The target was the ribosomal silencing factor RsfS from Spirochaetota, possibly just one domain of it. The site was a largely hydrophobic surface formed by strands, loops and a helical stretch. Binding effects and structures throughout came from prediction, not measurement.

Target sequence: MKKEQEIAKEFIKILDDKKVEDISCIMISEALPIADYFIIGTVQSSHQVSAIVKEAEDLARKFNFRIINRHATEQNGWFLLDFNIVIIHLFTPEMREYYQLENLWKKYAVNKESLEPLKH

Starting nanobody, numbered sequentially along the chain rather than by an antibody scheme: QVQLVESGGGLVQAGGSLRLSCAVSGRTSSILAVGWFRQAPGKEREFVAGILLPYNYTYVADSAKGRFTISRDNAKNSVYLQMDSLKPEDTALYYCAASTRLVVLKDAEEEDFDYWGQGTQVTVSS

Predicted structure:
């Protein structure tokens, strides 16, 4: 099991524990050399996002990562958390439908529990 | 809602350099990708380089790889195309384009971009 997969699964667990909806995972390293995984989910409030950020930052500290940057504001309904190996994308329902991020890189999608490629 | 203005074109000798600027105004926070296209006389417009703003990820087409660099300056809401080692075949009208969606830059096409500038002429003499 690759170290990157273990890290991604820990972030997915945080999102799941915080009731993030429709969690998707993309092995983005196959398409863009900016991270190993995108983790995508739907959130309903900024309070939910704040709780996720706190937990994710604590996890990143355990793995000796720095938070590289946060992009997108609450005004856009898109919260981007860059943890180097993993980039987490949290959307309000409206903005998830608008961007359709996972559709853009659909062929690199992986099962969120196993992180194995989805079958064609 | 979004306006793009190119500048920095001109006449330059082969082997020379130019820096094109794309000033972005209006609802700039909605822009996720910026690209440069070019159109030589009698040819179709072709993708040259692009940047995905949320990730600061850049891509340069094979014809310009190693010679052109794309970058951004958030303070000035501008995107730049640095063109080095210019060749006569780089002569074209260069367009800046912007998208409110993420774009697969290696496969970028005109229809991926929502807003367009008027273009700036680059002429490379031999």
């Amino acid at each position: 099991m690759k170290k990157e997969q273990e890290i991604a699964k820990e972030f997915i667990k945080i999102l799941d524990d915080k009731k993030v909806e429709d969690i998707s995972c993309i092995m983005i390293s196959e398409a863009l050399p900016i991270a190993d995984y995108f983790i995508i989910g739907t959130v309903q409030s900024s309070h939910q996002v704040s709780a996720i950020v706190k937990e994710a930052e604590d996890l990143a500290r355990k793995f000796n990562f720095r938070i590289i940057n946060r992009h997108a504001t609450e005004q856009n309904g898109w919260f981007l958390l860059d943890f180097n190996i993993v980039i987490i994308h949290l959307f309000t329902p409206e903005m998830r439908e608008y961007y359709q991020l996972e559709n853009l890189w659909k062929k690199y999608a992986v099962n969120k529990e196993s992180l194995e490629p989805l079958k064609h | 809602q979004v306006q793009l203005v190119e500048s920095g074109g001109g006449l330059v000798q082969a082997g020379g350099s130019l820096r094109l600027s794309c000033a972005v105004s209006g609802r700039t926070s909605s822009i996720l990708a910026v690209g440069w296209f070019r159109q030589a006389p009698g040819k179709e417009r072709e993708f040259v380089a692009g940047i995905l703003l949320p990730y600061n990820y850049t891509y340069v087409a094979d014809s310009a790889k190693g010679r052109f660099t794309i970058s951004r300056d958030n303070a000035k809401n501008s995107v730049y195309l640095q063109m080095d080692s210019l060749k006569p075949e780089d002569t074209a009208l260069y367009y800046c384009a912007a998208s409110t969606r993420l774009v697969v830059l290696k496969d970028a096409e005109e229809e991926d971009f929502d807003y367009w500038g008027q273009g700036t002429q680059v002429t490379v003499s031999s």

Initially, the binder's CDR2 placed P54 against target W78, Y55 among target I34, F38, L80, I87 and H89, and Y57 on the target's L32–I34 loop. Binder L32 in CDR1 met target W78 and Y99, while CDR3 residues L102 and V104 met target W105 and L104, respectively. All mutations were in the binder.

## Trial 1: S29Q

S29Q probably made no real difference to predicted affinity. The CDR1 serine had brushed target N76, and the longer glutamine brushed Q75 instead. One marginal contact apparently replaced another, and the starting design remained the running best.

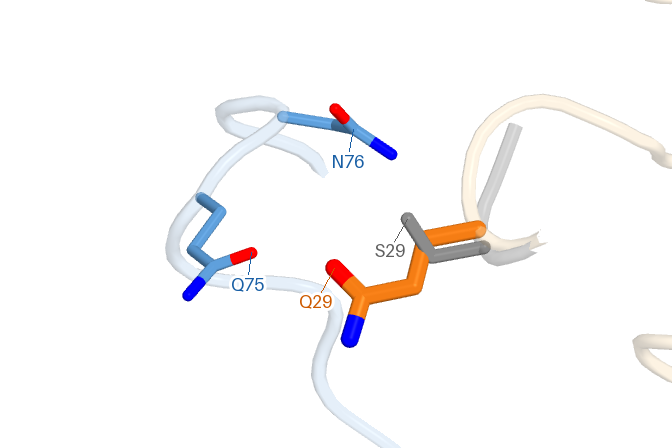
S29Q near target Q75 and N76, with the old side chain gray, the new one orange and target residues blue. Here and below, any dashes link polar atoms that lie close in one sampled model; a bond that most other predictions lack is treated as absent in the text.

## Trial 2: L32N

In terms of predicted binding, L32N improved on the running best. The CDR1 leucine had rested against target W78 and Y99. Asparagine kept the W78 contact and hydrogen-bonded to Y99, suggesting that an amide suited the tyrosine's polar edge. L32N was carried forward.

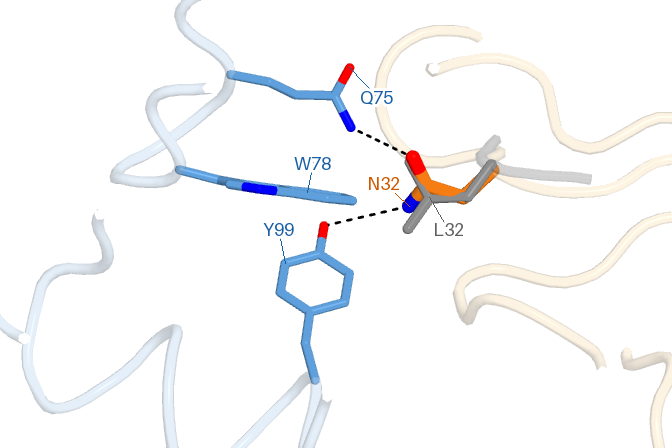
L32N with target Q75, W78 and Y99.

## Trial 3: R101K

Checked in silico, R101K looked like an upgrade. The CDR3 arginine had only grazed target Y98, whereas lysine lay against it. Both carry a positive charge, so the slimmer lysine may simply have fitted the ring better. R101K was retained.

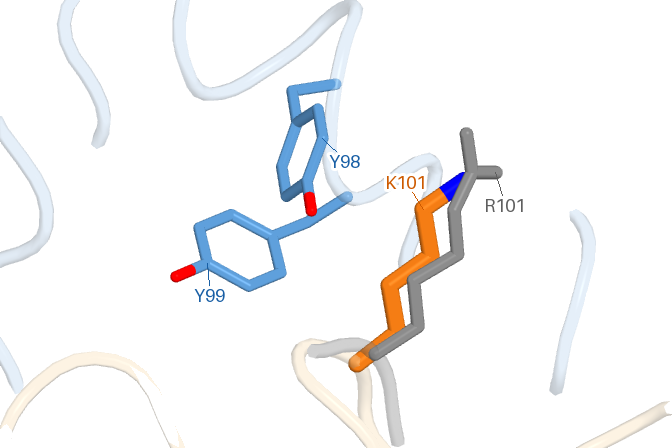
R101K beside target Y98 and Y99.

## Trial 4: L102P

Against the running best, L102P was predicted to lose on binding. This CDR3 leucine now contacted target W78, and proline added target Y99 and L101. However, binder N32 lost its hydrogen bond to Y99 and binder P54 lost contact with W78. Those losses may have outweighed the local gain, and leucine stayed.

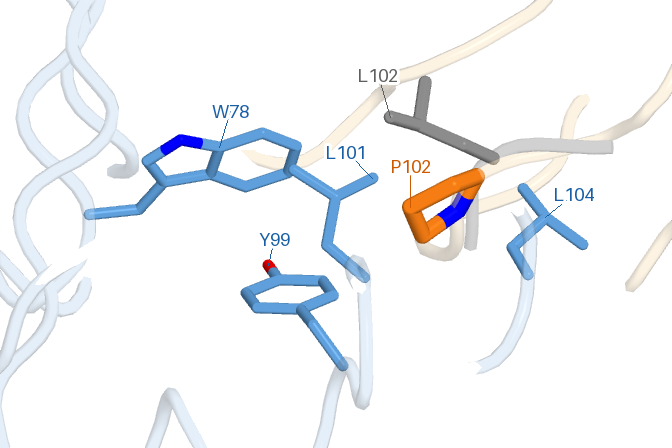
L102P with target W78, Y99, L101 and L104.

## Trial 5: S29Y+S30G+L52S

S29Y+S30G+L52S probably cost a great deal of predicted affinity. In the running best, S29 made a backbone hydrogen bond to target Q75, S30 grazed Q75, and L52 in CDR2 grazed target L32. The variant had no reliable pose. Added bulk, extra flexibility or lost hydrophobic surface could each have contributed.

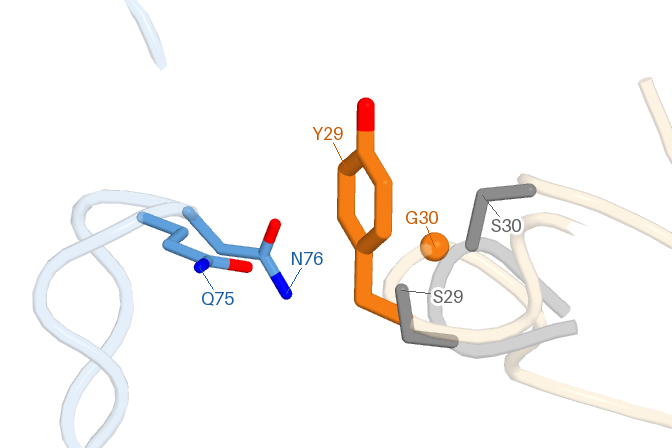
S29Y and S30G near target Q75 and N76.

## Trial 6: Y55K

For predicted binding, Y55K was a large step backward. The tyrosine had nestled among target I34, F38, L80, I87 and H89, hydrogen-bonding to the histidine. With lysine, no convincing complex emerged. A flexible, charged chain was presumably a poor substitute for a ring in such nonpolar surroundings.

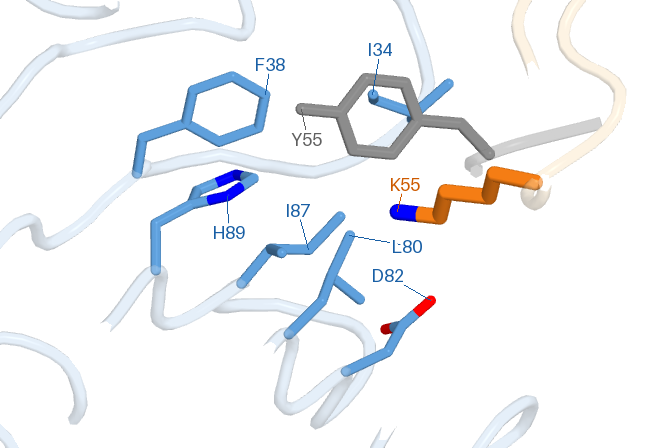
Y55K laid onto the earlier design's pose, with target I34, F38, L80, D82, I87 and H89.

## Trial 7: P54L

In silico, P54L looked like a severe downgrade. Proline had sat against target W78, but the leucine variant could not be placed with confidence. Both residues are nonpolar, so shape or backbone preference may have mattered, though the contacts did not explain the loss.

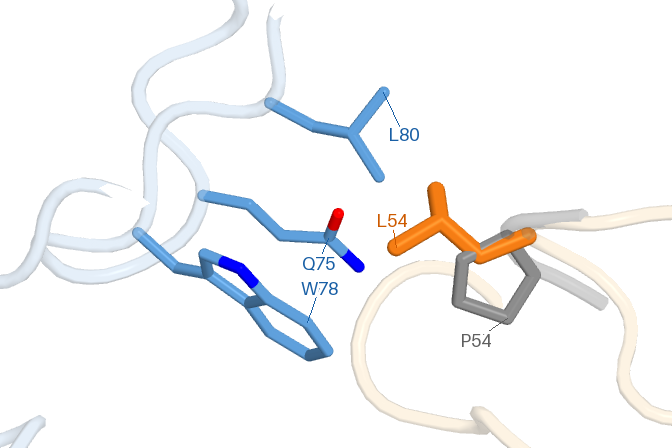
P54L with target Q75, W78 and L80.

## Trial 8: L52Y

Against the running best, L52Y likely lost heavily on computed binding. Leucine had made only light contact with target L32, yet tyrosine left the pose uncertain. Since the variant containing serine had also fared badly, this position may have needed a medium-sized aliphatic side chain.

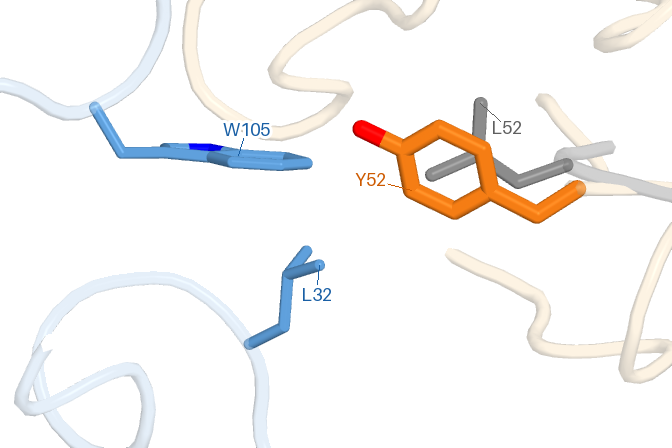
L52Y with target L32 and W105.

## Trial 9: Y57E

Y57E pointed to a large drop in predicted affinity. Tyrosine had covered target L32, P33 and I34, and the glutamate variant found no dependable pose. The mutation removed a broad ring and introduced a charge, plausibly a poor exchange beside this hydrophobic loop.

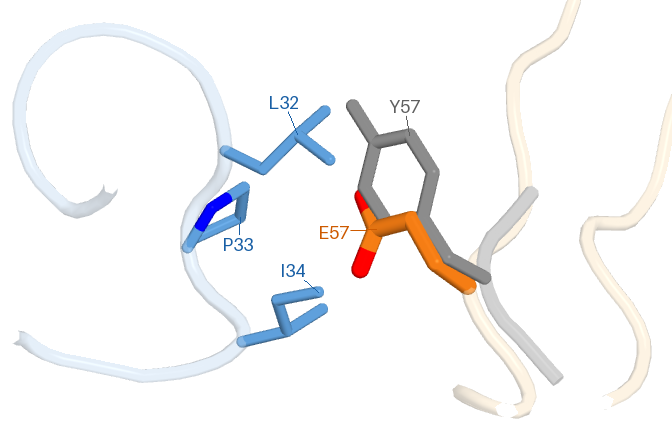
Y57E beside target L32, P33 and I34.

## Trial 10: Y55V+Y57L+K101Y

In terms of modelled binding, Y55V+Y57L+K101Y fell far behind the running best. It replaced both CDR2 tyrosines and the lysine on target Y98, and no trustworthy pose remained. Valine and leucine, though hydrophobic, may have been too small, but the effects could not be separated.

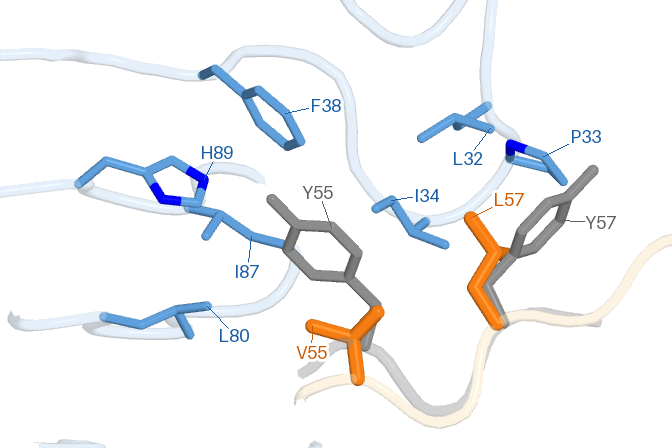
Y55V and Y57L laid onto the earlier design's pose, with target L32, P33, I34, F38, L80, I87 and H89.

## Trial 11: Y55V+L102A+V103I

Checked computationally, Y55V+L102A+V103I looked much weaker. It shrank the tyrosine bonded to target H89 and the leucine on target W78, while enlarging a valine that skimmed target L104. The binder's placement became uncertain. Losing Y55 was a plausible cause, though not an isolated one.

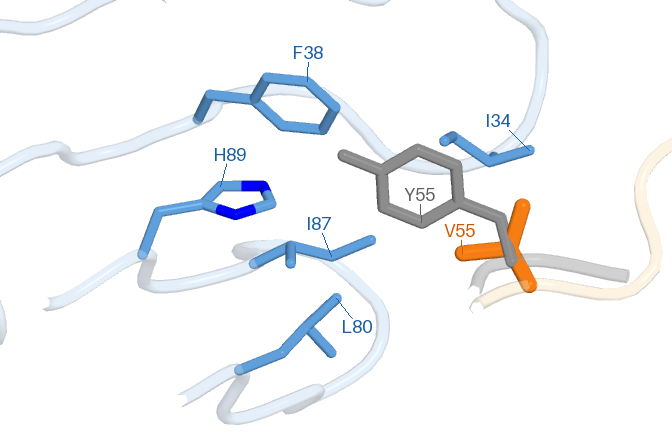
Y55V laid onto the earlier design's pose, with target I34, F38, L80, I87 and H89.

## Trial 12: S30A

Against the running best, S30A likely tied on predicted binding. Serine had scarcely reached target Q75, and alanine made no consistent contact. The hydroxyl seemed to contribute little, and the mutation was not kept.

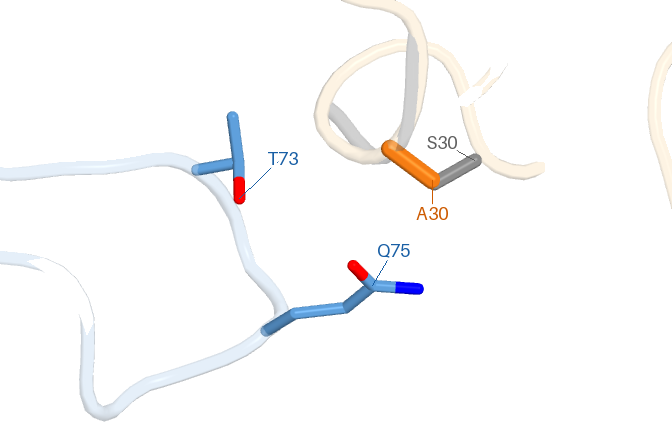
S30A near target T73 and Q75.

## Trial 13: S30L+P54M+T100Y

S30L+P54M+T100Y probably meant a steep fall in predicted affinity. Larger side chains replaced the serine near target Q75, the proline on target W78 and a CDR3 threonine hydrogen-bonded to target Y98. No credible pose resulted, perhaps through crowding at any of these positions.

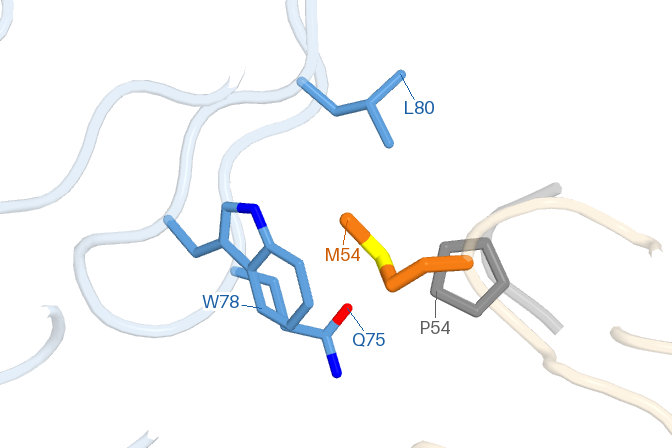
P54M with target Q75, W78 and L80.

## Trial 14: S30L+Y57P+L102F

For computed binding, S30L+Y57P+L102F was a major setback. It stripped the ring from the target's L32–I34 loop and added bulk near target Q75 and W78. The complex could not be modelled confidently, which fitted a need for Y57 without proving it.

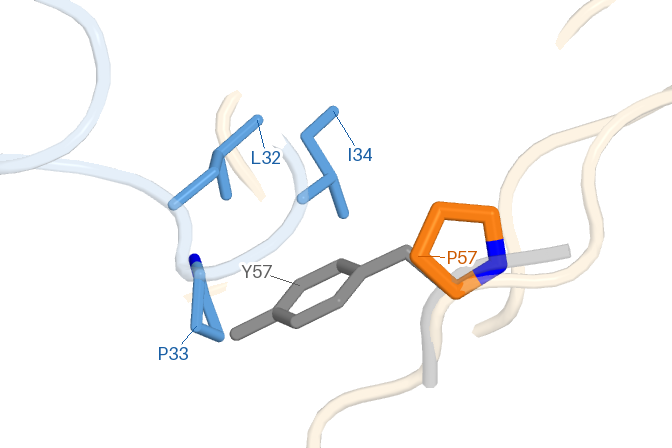
Y57P laid onto the earlier design's pose, with target L32, P33 and I34.

## Trial 15: N32E+Y57N+L102K

In silico, N32E+Y57N+L102K looked like a sharp downgrade. Charges replaced the asparagine bonded to target Y99 and the leucine on target W78, while a small amide replaced the tyrosine on the target's loop. No pose was reliable. Together, the changes may have made the binder's surface too polar.

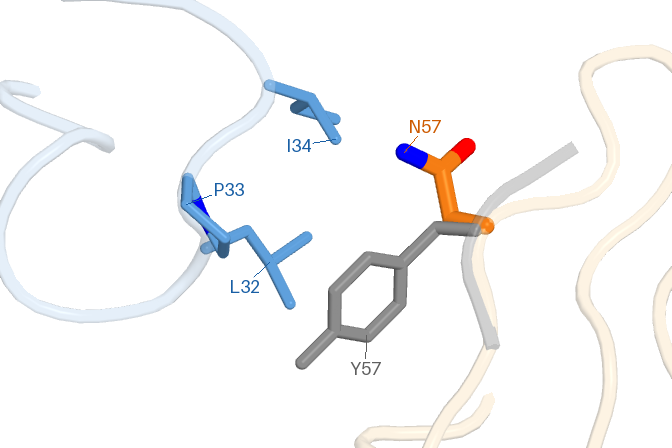
Y57N laid onto the earlier design's pose, with target L32, P33 and I34.

## Trial 16: P54I+L102P+V104N

Against the running best, P54I+L102P+V104N was predicted to win on binding, and all three mutations were kept. I54 held the contact with target W78 and added L80. P102 again extended from W78 to target Y99 and L101, while N104 kept target W105 but released target L104. Elsewhere, binder L52 settled against target L32, and binder N32 lost both its W78 contact and its bond to Y99.

No single mutation could take the credit. L102P alone had cost position 54 its contact with W78, so isoleucine may have compensated by preserving it. Why isoleucine was accepted when leucine and methionine variants fared badly remained unclear. Its branching near the backbone, or the accompanying mutations, might have mattered.

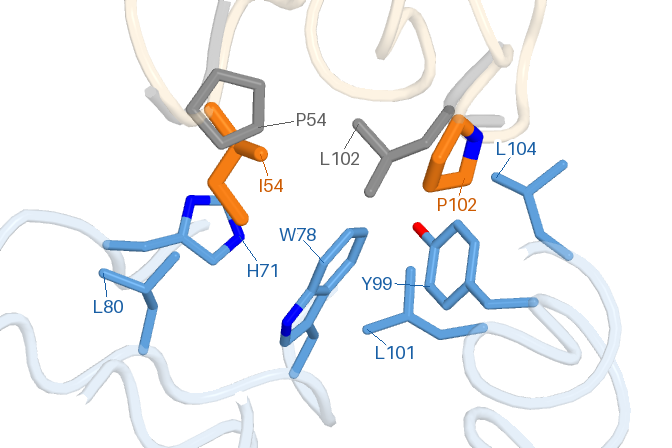
L102P and P54I with target H71, W78, L80, Y99, L101 and L104.

## Trial 17: T100R

T100R probably left predicted affinity about the same. Threonine's hydrogen bond to target Y98 gave way to glancing contacts with Y98 and Y99, while binder K101 gained a hydrogen bond to the Y98 backbone. The changes may have cancelled, and threonine stayed.

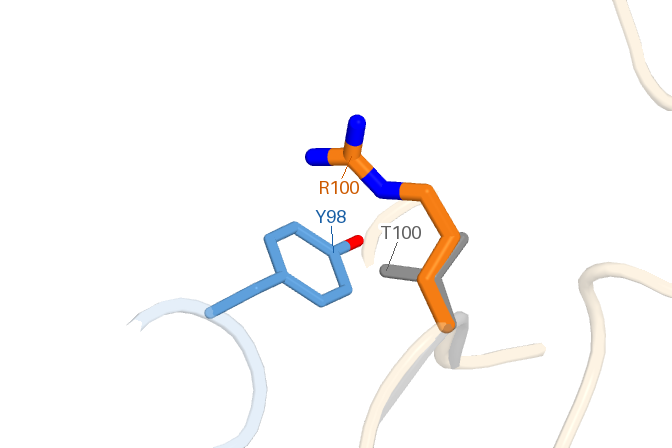
T100R beside target Y98.

## The final design and the target's preferences

The best design overall came from trial 16 and carried L32N+P54I+R101K+L102P+V104N. It was predicted to bind far better than the start, with a confidently modelled interface.

Final sequence: QVQLVESGGGLVQAGGSLRLSCAVSGRTSSINAVGWFRQAPGKEREFVAGILLIYNYTYVADSAKGRFTISRDNAKNSVYLQMDSLKPEDTALYYCAASTKPVNLKDAEEEDFDYWGQGTQVTVSS

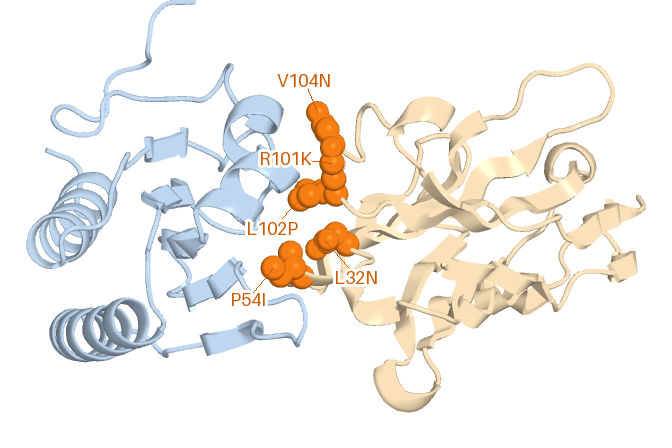
The whole final complex, with the target pale blue, the binder pale orange and side chains that differ from the start as orange spheres.

The predictions favored an interface anchored by the binder's CDR2 tyrosines. Y55 filled the hydrophobic patch around target F38 and hydrogen-bonded to H89 and, through backbone, to R70. Y57 covered the target's L32–I34 loop. Beside them, leucine at 52 met target L32, and isoleucine at 54 bridged target W78 and L80.

In CDR3, the predictions favored lysine over arginine at 101, against target Y98, where T100 supplied a replaceable hydrogen bond. Proline at 102, against target W78, Y99 and L101, was favored only together with I54 and N104, the latter resting on target W105. In CDR1, asparagine at 32 helped initially but later lost its contacts, while modest changes at 29 and 30 made little difference.

The predictions argued against a bulky ring at 52, against leucine at 54 or proline at 102 introduced alone, and above all against trading either CDR2 tyrosine for a charged or smaller side chain.